ArsR family transcriptional regulator: nanobody design notes

Target, an ArsR family transcriptional regulator from Enterobacterales (possibly one domain of it): MTHGVHAKVSTPVHLRKARTCYDHLAGEVAVKIYDSLCQQQWITENGSMITLSGIQYFHEMGIDVPSKHSRKICCACLDWSERRFHLGGYVGAALFSLYESKGWLTRHLGYREVTITEKGYAAFKTHFHI
Starting binder, a 119-residue nanobody: QVQLVESGGGLVQAGGSLRLSCAASGSIFSDNVRGWYRQAPGKQRELVATIRSSGSALYADSVKGRFTISRDNAKNTVYLQMNSLKPEDTAVYYCRHRQDGWGTFEEYWGQGTQVTVSS

Computed backbone of the complex, before any changes:
Amino acid sequence: MTHGVHAKVSTPVHLRKARTCYDHLAGEVAVKIYDSLCQQQWITENGSMITLSGIQYFHEMGIDVPSKHSRKICCACLDWSERRFHLGGYVGAALFSLYESKGWLTRHLGYREVTITEKGYAAFKTHFHI
Amino acid sequence: QVQLVESGGGLVQAGGSLRLSCAASGSIFSDNVRGWYRQAPGKQRELVATIRSSGSALYADSVKGRFTISRDNAKNTVYLQMNSLKPEDTAVYYCRHRQDGWGTFEEYWGQGTQVTVSS
Repeated sequence: MTHGVHAKVSTPVHLRKARTCYDHLAGEVAVKIYDSLCQQQWITENGSMITLSGIQYFHEMGIDVPSKHSRKICCACLDWSERRFHLGGYVGAALFSLYESKGWLTRHLGYREVTITEKGYAAFKTHFHI
Repeated sequence: QVQLVESGGGLVQAGGSLRLSCAASGSIFSDNVRGWYRQAPGKQRELVATIRSSGSALYADSVKGRFTISRDNAKNTVYLQMNSLKPEDTAVYYCRHRQDGWGTFEEYWGQGTQVTVSS
């Protein structure tokens, strides 16, 4: 029969680009950021660890990564609408907070929609090549 | 634009100390990242230490406990105090300045200062 929860599998157009997933970014932009982190070798390909280069880069962005090699510090999260991964864990949440604090995106209280600002698009291009 | 001038390099005996300085001038944003990198002959340039405007620092494992990065924001100057120097610390040391503008990534490098540690 119908899947009430699965009736939302087809993500509305305004949420596909960027939305919240608990405390981290989800959607098309988040998947592209995850892929960029892997391609630049700042996280491992399975998303379970941060590389030494990644620790330096995140520090430069304003994120202090605790003990290297901690599997709980980052993780690959399946983006159910994209069927791809986005970054979760401590670093995923820290990046999301950083994006908001730098004015790269805004959240809307009580909604999952995330608006990426013009400054944010420029910053994502600069940092993640997307 | 930003210009960087390193100083304080030289020849020192193993176990000795040196203090490097890097003065920045020009169009400097208050939120920036300063750092020291080094390049030994035949090797790639490698991170030594970085420091944010807040004073939060990150060190390469090979220098932890021996080197201290610090900054004076009023003078736009970053320092590297190098203690317990070893011959493997011999390299050209480069100062780096990074600041983000509106949609831009600005990165500047100094000319380098030679540090030679004799055994």

ArsR family proteins are typically DNA-binding repressors, many of them responsive to metals. Numbering runs sequentially along each chain, so binder numbers are not those of a standard antibody scheme. Every structure and ranking here comes from computed prediction; nothing has been measured at the bench.

The site combines helical and loop surfaces of the target. One helix offers Ile55, Gln56, His59 and Glu60, and the loop after it holds Gly62 and Asp64. Nearby lie Lys102, the Glu118-Lys119 pair, and Thr126 and His127 near the C-terminus. It is a polar, charged surface with a few greasy patches. In the starting model, binder CDR1 places Asp31 in a salt bridge with target Lys102 and Val33 against Glu60. CDR2 covers His59 and Asp64, while CDR3 reaches Glu60, the Glu118-Lys119 pair and the C-terminal end. Framework residues Tyr37 and Leu47 both meet Gln56.

Each round is compared with the template, the best design so far. The mutation comes before its result, leaving room for a guess.

1. The template is the starting nanobody, and the round makes R52F + L58I, both in CDR2. Arg52 hydrogen-bonds to the backbone of target His59, packs against His59 and Gly62, and forms a salt bridge with Asp64. Leu58 packs on Ile55, Gln56 and His59. The pair ranks far worse, and the template stays. The model offers no reliable placement for either new residue. Phe can neither carry charge nor hydrogen-bond through its side chain, which probably costs the polar contacts of Arg52.

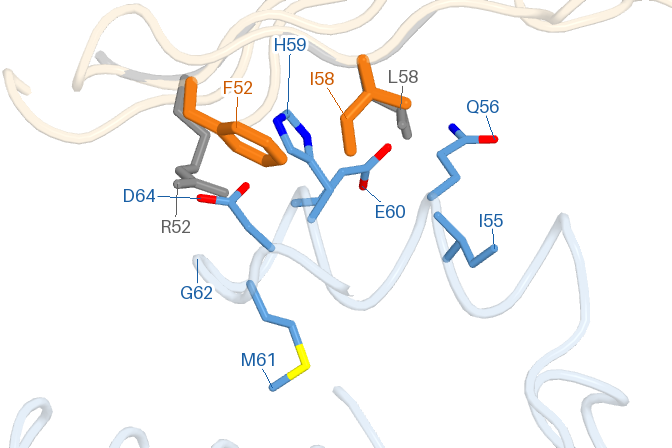
R52F + L58I laid onto the earlier design's pose, with old side chains gray, new ones orange and target residues, including His59, Glu60 and Asp64, blue. Dashes in these pictures mark polar contacts in a single prediction; the discussion ignores those that don't recur across predictions.

2. R52L + W102Y changes Arg52 again, together with Trp102 in CDR3, which packs on target Glu118 and Lys119. The calculation strongly disfavors this pair, so the template is kept. Neither new side chain settles into a dependable pose. Leu, like Phe, lacks the polar groups to replace Arg52's contacts, but the share owed to W102Y is unknown.

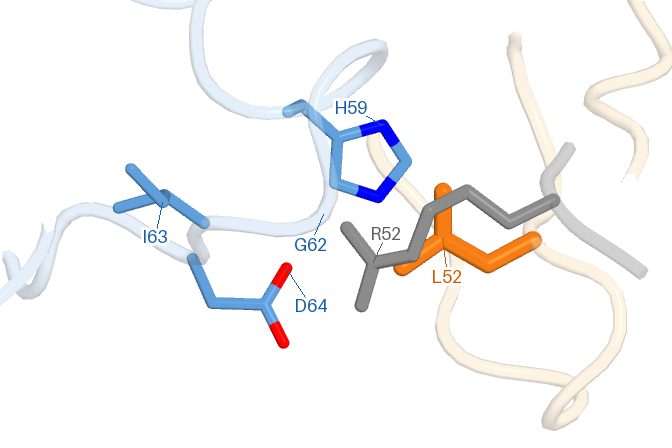
R52L, shown beside target His59, Gly62, Ile63 and Asp64.

3. R52T + W102V touches the same two positions, with the same starting contacts to His59, Gly62 and Asp64 on one side and Glu118 and Lys119 on the other. Predicted affinity decreases sharply, and the template is unchanged. Again the interface is not modelled with confidence. Thr is polar but much shorter than Arg and uncharged, so it may not reach the same partners; Val also gives up the aromatic surface of Trp.

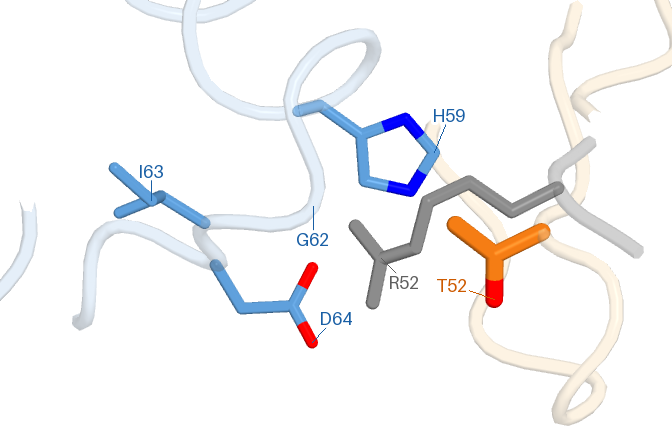
R52T, shown beside target His59, Gly62, Ile63 and Asp64.

4. R96Y is a single mutation in CDR3, where Arg96 forms a salt bridge with target Glu60. It ranks worse, though not by the wide margin of the earlier rounds, and the template stands. Tyr96 has no trustworthy modelled position. The likely cost is the positive charge opposite acidic Glu60, which Tyr cannot supply.

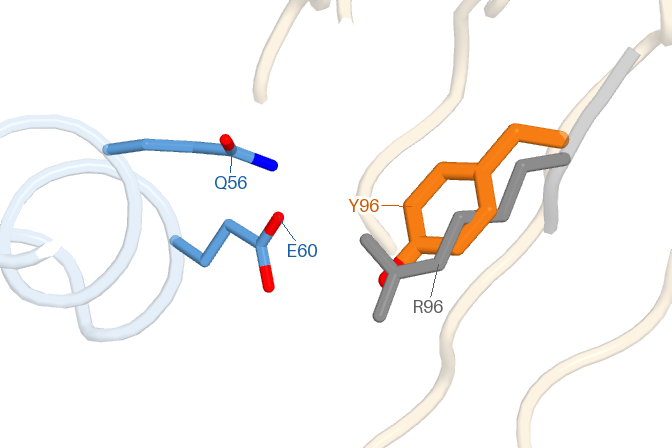
R96Y laid onto the earlier design's pose, near target Gln56 and Glu60.

5. R98F + W102E alters two CDR3 residues. Arg98 packs on target Glu60 and forms a second salt bridge with it, while Trp102 covers Glu118 and Lys119. The calculation disfavors the pair by a large margin; the template remains. No firm pose emerges for Phe98 or Glu102. Together the mutations remove a positive charge and add a negative one near acidic target residues, a plausible source of the loss.

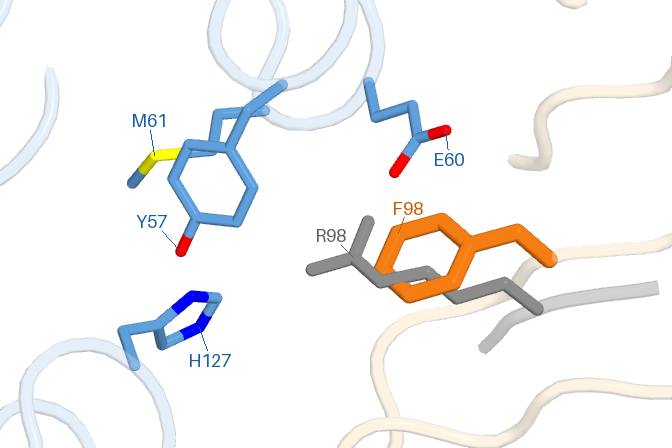
R98F, shown with target Tyr57, Glu60, Met61 and His127.

6. R52L + R98K combines the loss of Arg52, with its His59 and Asp64 contacts, with a conservative swap at Arg98, the partner of Glu60. Predicted affinity again falls far below the template, which carries on. The contacts of both residues are left unresolved. Lys98 keeps its positive charge, so R52L may be the heavier burden, but the round cannot separate them.

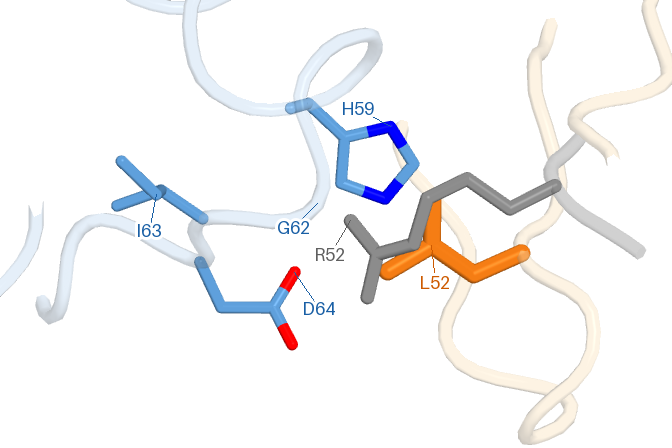
R52L, shown beside target His59, Gly62, Ile63 and Asp64.

7. R52K + L58V is a gentler version of the CDR2 changes: Lys keeps the charge that pairs with Asp64, and Val stays greasy where Leu58 packs on Ile55, Gln56 and His59. Even so, it ranks far worse, and the template holds. The prediction is too uncertain to assign new contacts. Charge at position 52 does not seem sufficient by itself, though the smaller Val58 could also contribute.

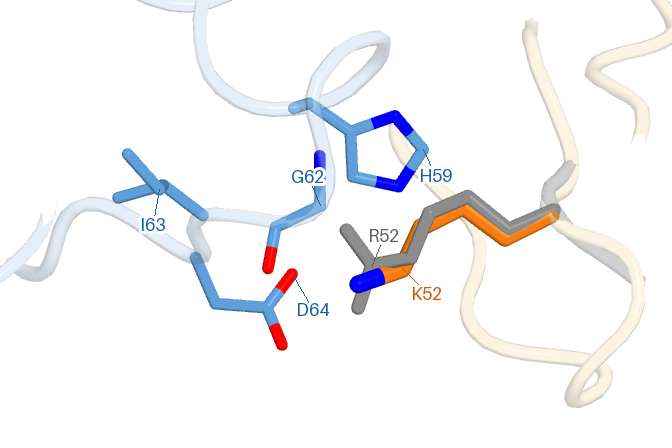
R52K laid onto the earlier design's pose, with target His59, Gly62, Ile63 and Asp64.

8. D100E lengthens an acidic CDR3 side chain that hydrogen-bonds to target His127. Predicted affinity increases, and D100E joins the template. Glu100 keeps the His127 hydrogen bond, and neighboring Phe105 now packs on His127 too. The extra length, with the charge unchanged, may let the loop sit better against this end of the target.

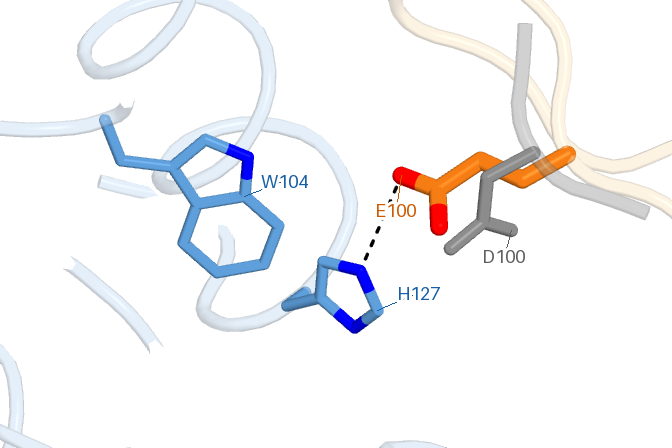
D100E, shown with target Trp104 and His127.

9. S56N changes a CDR2 residue whose backbone hydrogen-bonds to target His59 and whose side chain hydrogen-bonds to His59 and Asp64. The calculation sees essentially no difference, so the template is not replaced. Asn56 keeps the backbone bond and the one to Asp64 but loses the side-chain bond to His59, while Arg98 gains packing on Glu60. Both residues are small and polar, which fits a near-neutral swap.

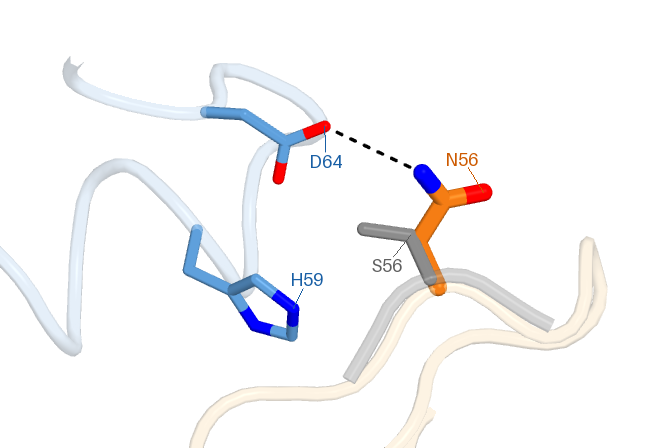
S56N, shown with target His59 and Asp64.

10. G103Q puts a side chain on a CDR3 glycine whose backbone hydrogen-bonds to target Thr126. It ranks worse, leaving the template in place. Gln103 loses that hydrogen bond and keeps only marginal contact with Thr126. The added bulk probably disturbs a close backbone approach.

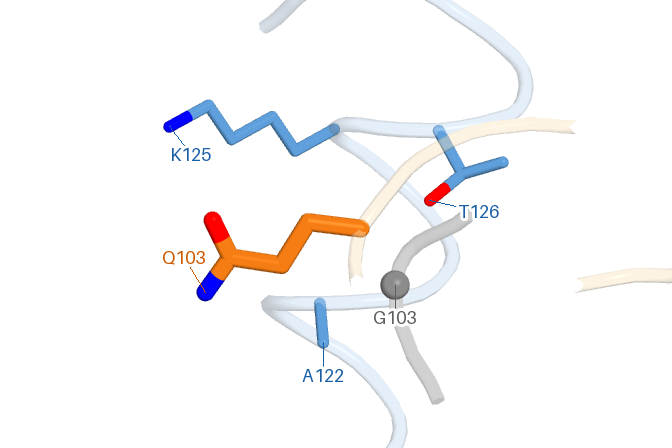
G103Q, shown with target Ala122, Lys125 and Thr126.

11. T50E + R96A pairs a CDR2 residue that only grazes target His59 with Arg96, the salt-bridge partner of Glu60. This combination is heavily disfavored by the calculation, and the template does not change. Neither substitution has a confidently modelled contact. Ala96, like Tyr96 before it, cannot offer Glu60 a positive charge; what T50E adds to the loss is unclear.

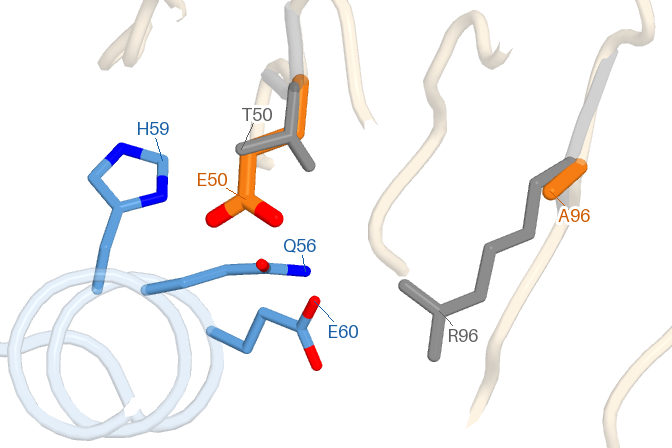
T50E + R96A laid onto the earlier design's pose, with target Gln56, His59 and Glu60.

12. R52N + F105W returns to Arg52, with its His59, Gly62 and Asp64 contacts, and enlarges Phe105, which packs on target Thr126 and His127. The pair ranks better and becomes the template. Asn52 keeps the hydrogen bond to the His59 backbone and replaces the Asp64 salt bridge with a hydrogen bond; Trp105 keeps both packing partners. Thr50 gains a hydrogen bond to His59, while Leu47 loses its packing on Gln56. Asn's polarity may preserve what matters at position 52, but the gain cannot be divided between the mutations.

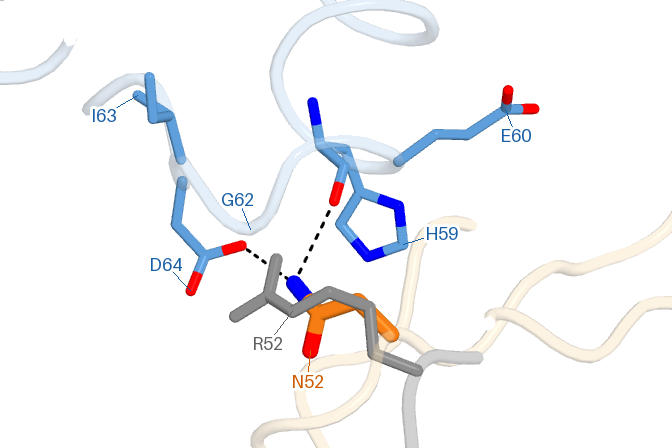
R52N, shown with target His59, Glu60, Gly62, Ile63 and Asp64.

13. E100Q removes the charge from Glu100, which now packs on target Trp104 and His127 and hydrogen-bonds to His127. Predicted affinity decreases, and the template keeps Glu100. Gln100 retains the hydrogen bond but not the packing; Asn52 also loses Asp64, and Trp102 loses Glu118. Since the two side chains are nearly the same size, the negative charge itself appears useful.

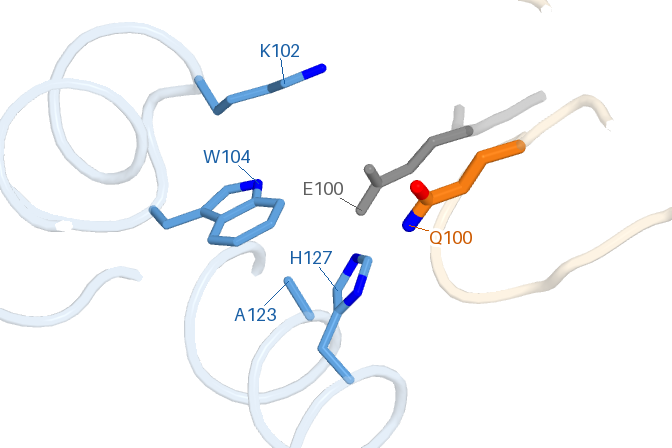
E100Q, shown with target Lys102, Trp104, Ala123 and His127.

14. T104G + W105Y changes adjacent CDR3 residues: Thr104 makes only slight contact with target Thr126, and Trp105 packs on Thr126 and His127. The calculation disfavors the pair, so the template survives. Gly104 still just brushes Thr126, and Tyr105 packs on His127 alone. The smaller aromatic ring may cover less of the target, though T104G could share the blame.

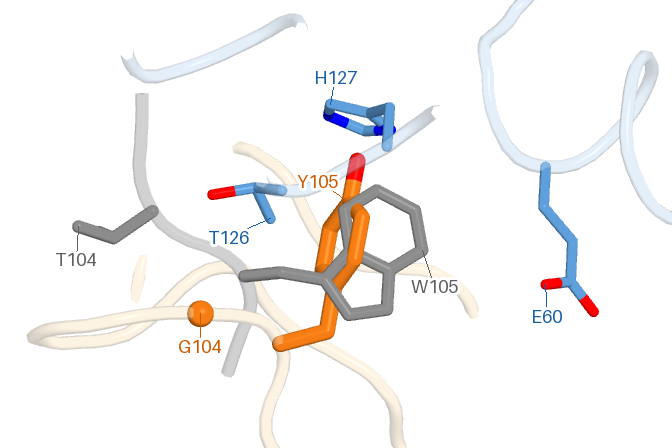
T104G + W105Y, shown with target Glu60, Thr126 and His127.

15. A57P stiffens CDR2 at a residue in only light contact with target His59. It ranks level with the template, which is retained. Pro57 touches His59 as lightly as Ala did, and Leu47 regains packing on Gln56. With so little contact at stake, a small effect is unsurprising.

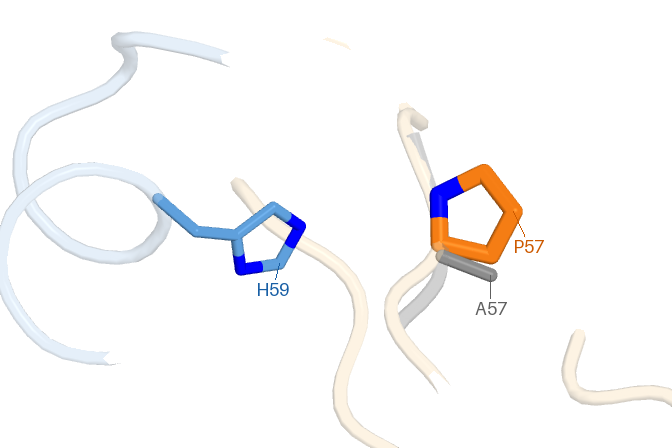
A57P, shown with target His59.

16. L58Y + G103E replaces Leu58, which packs on target Ile55, Gln56 and His59, and Gly103, whose backbone bonds to Thr126. Predicted affinity decreases, and the template stays. Both new residues keep those contacts, yet Tyr37 loses its hydrogen bond to Gln56 and Asn52 loses Asp64. The larger side chains may shift the surrounding interface, but neither can be singled out.

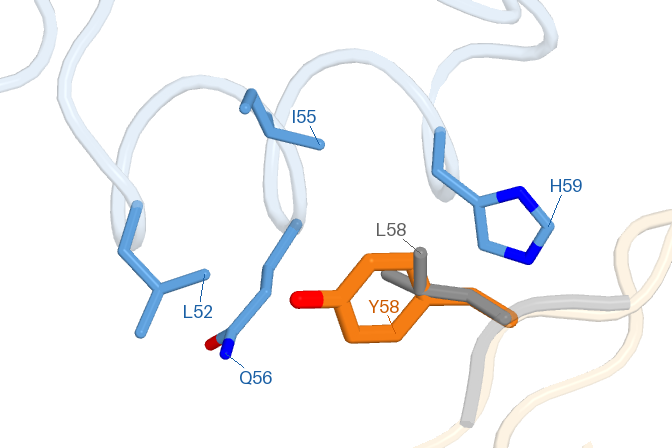
L58Y, shown with target Leu52, Ile55, Gln56 and His59.

17. F29T swaps a greasy CDR1 residue for a small polar one at a position with no steady target contact. The calculation favors it, and the template now carries Thr29. Thr29 makes no steady contact either, so the interface does not explain the gain.

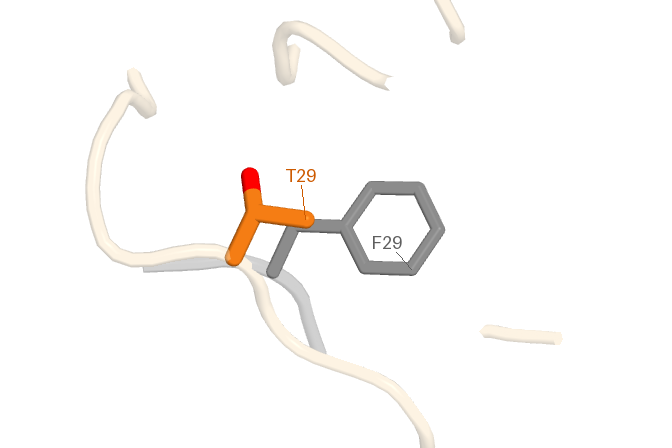
F29T, with no target residue close enough to be drawn.

18. G103L + W105Q changes Gly103, whose backbone bonds to target Thr126, and Trp105, which in this template hydrogen-bonds to Tyr57 and packs on Tyr57, Glu60 and His127. The result ranks far worse, and the template is final. Leu103 has only a faint contact with Thr126, and Gln105 packs on Thr126 alone. Glu100 loses Trp104, and Trp102 loses Glu118 and Lys119. Losing the broad aromatic surface of Trp105 is a likely factor, alongside the bulk added at 103.

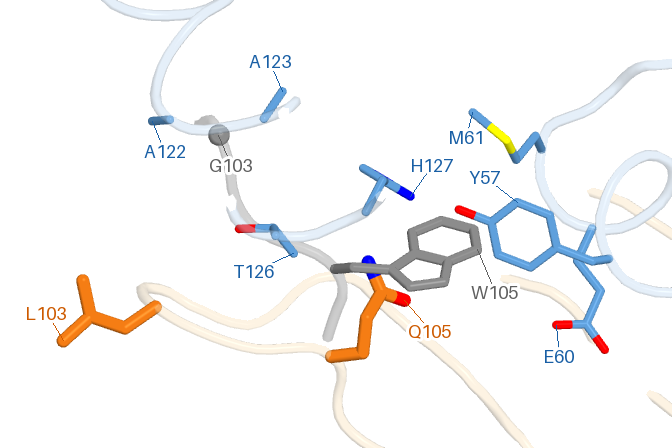
G103L + W105Q, shown with target Tyr57, Glu60, Thr126, His127 and neighboring residues.

The best design carries F29T + R52N + D100E + F105W and ranks far better than the start, with a predicted interface of moderate confidence: QVQLVESGGGLVQAGGSLRLSCAASGSITSDNVRGWYRQAPGKQRELVATINSSGSALYADSVKGRFTISRDNAKNTVYLQMNSLKPEDTAVYYCRHRQEGWGTWEEYWGQGTQVTVSS

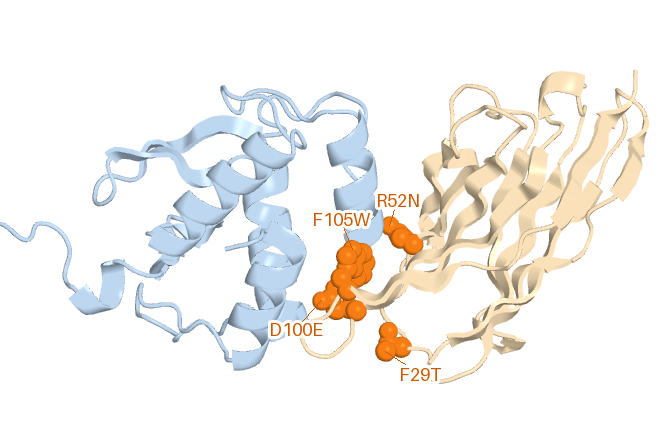
The whole final complex, with the target pale blue, the binder pale orange and the side chains that differ from the start as orange spheres.

What this target wants from a binder, as far as the predictions go, is polar and charged matching around a few packed contacts. Opposite Glu60, they favor keeping Arg96; Arg98 looks similar, but was changed only in combinations. Near His127, an acidic side chain at 100 is favored, with Glu ahead of both Asp and Gln.

Position 52 needs a side chain that reaches the His59 backbone and Asp64. Asn does so in the best design, while Phe, Leu, Thr and Lys all fare badly, each alongside another mutation. At 56, Ser and Asn are about equal. Gly103 is best left bare: Gln alone is worse, and Glu and Leu are worse in pairs.

Large aromatics suit 102 and 105, where Trp packs on the Glu118-Lys119 pair and around His127, though their replacements were never tested alone. Leu58 likewise has no better substitute among Ile, Val and Tyr, all tried in pairs. The gain from F29T is a reminder that positions away from the interface can matter for reasons the contacts do not show.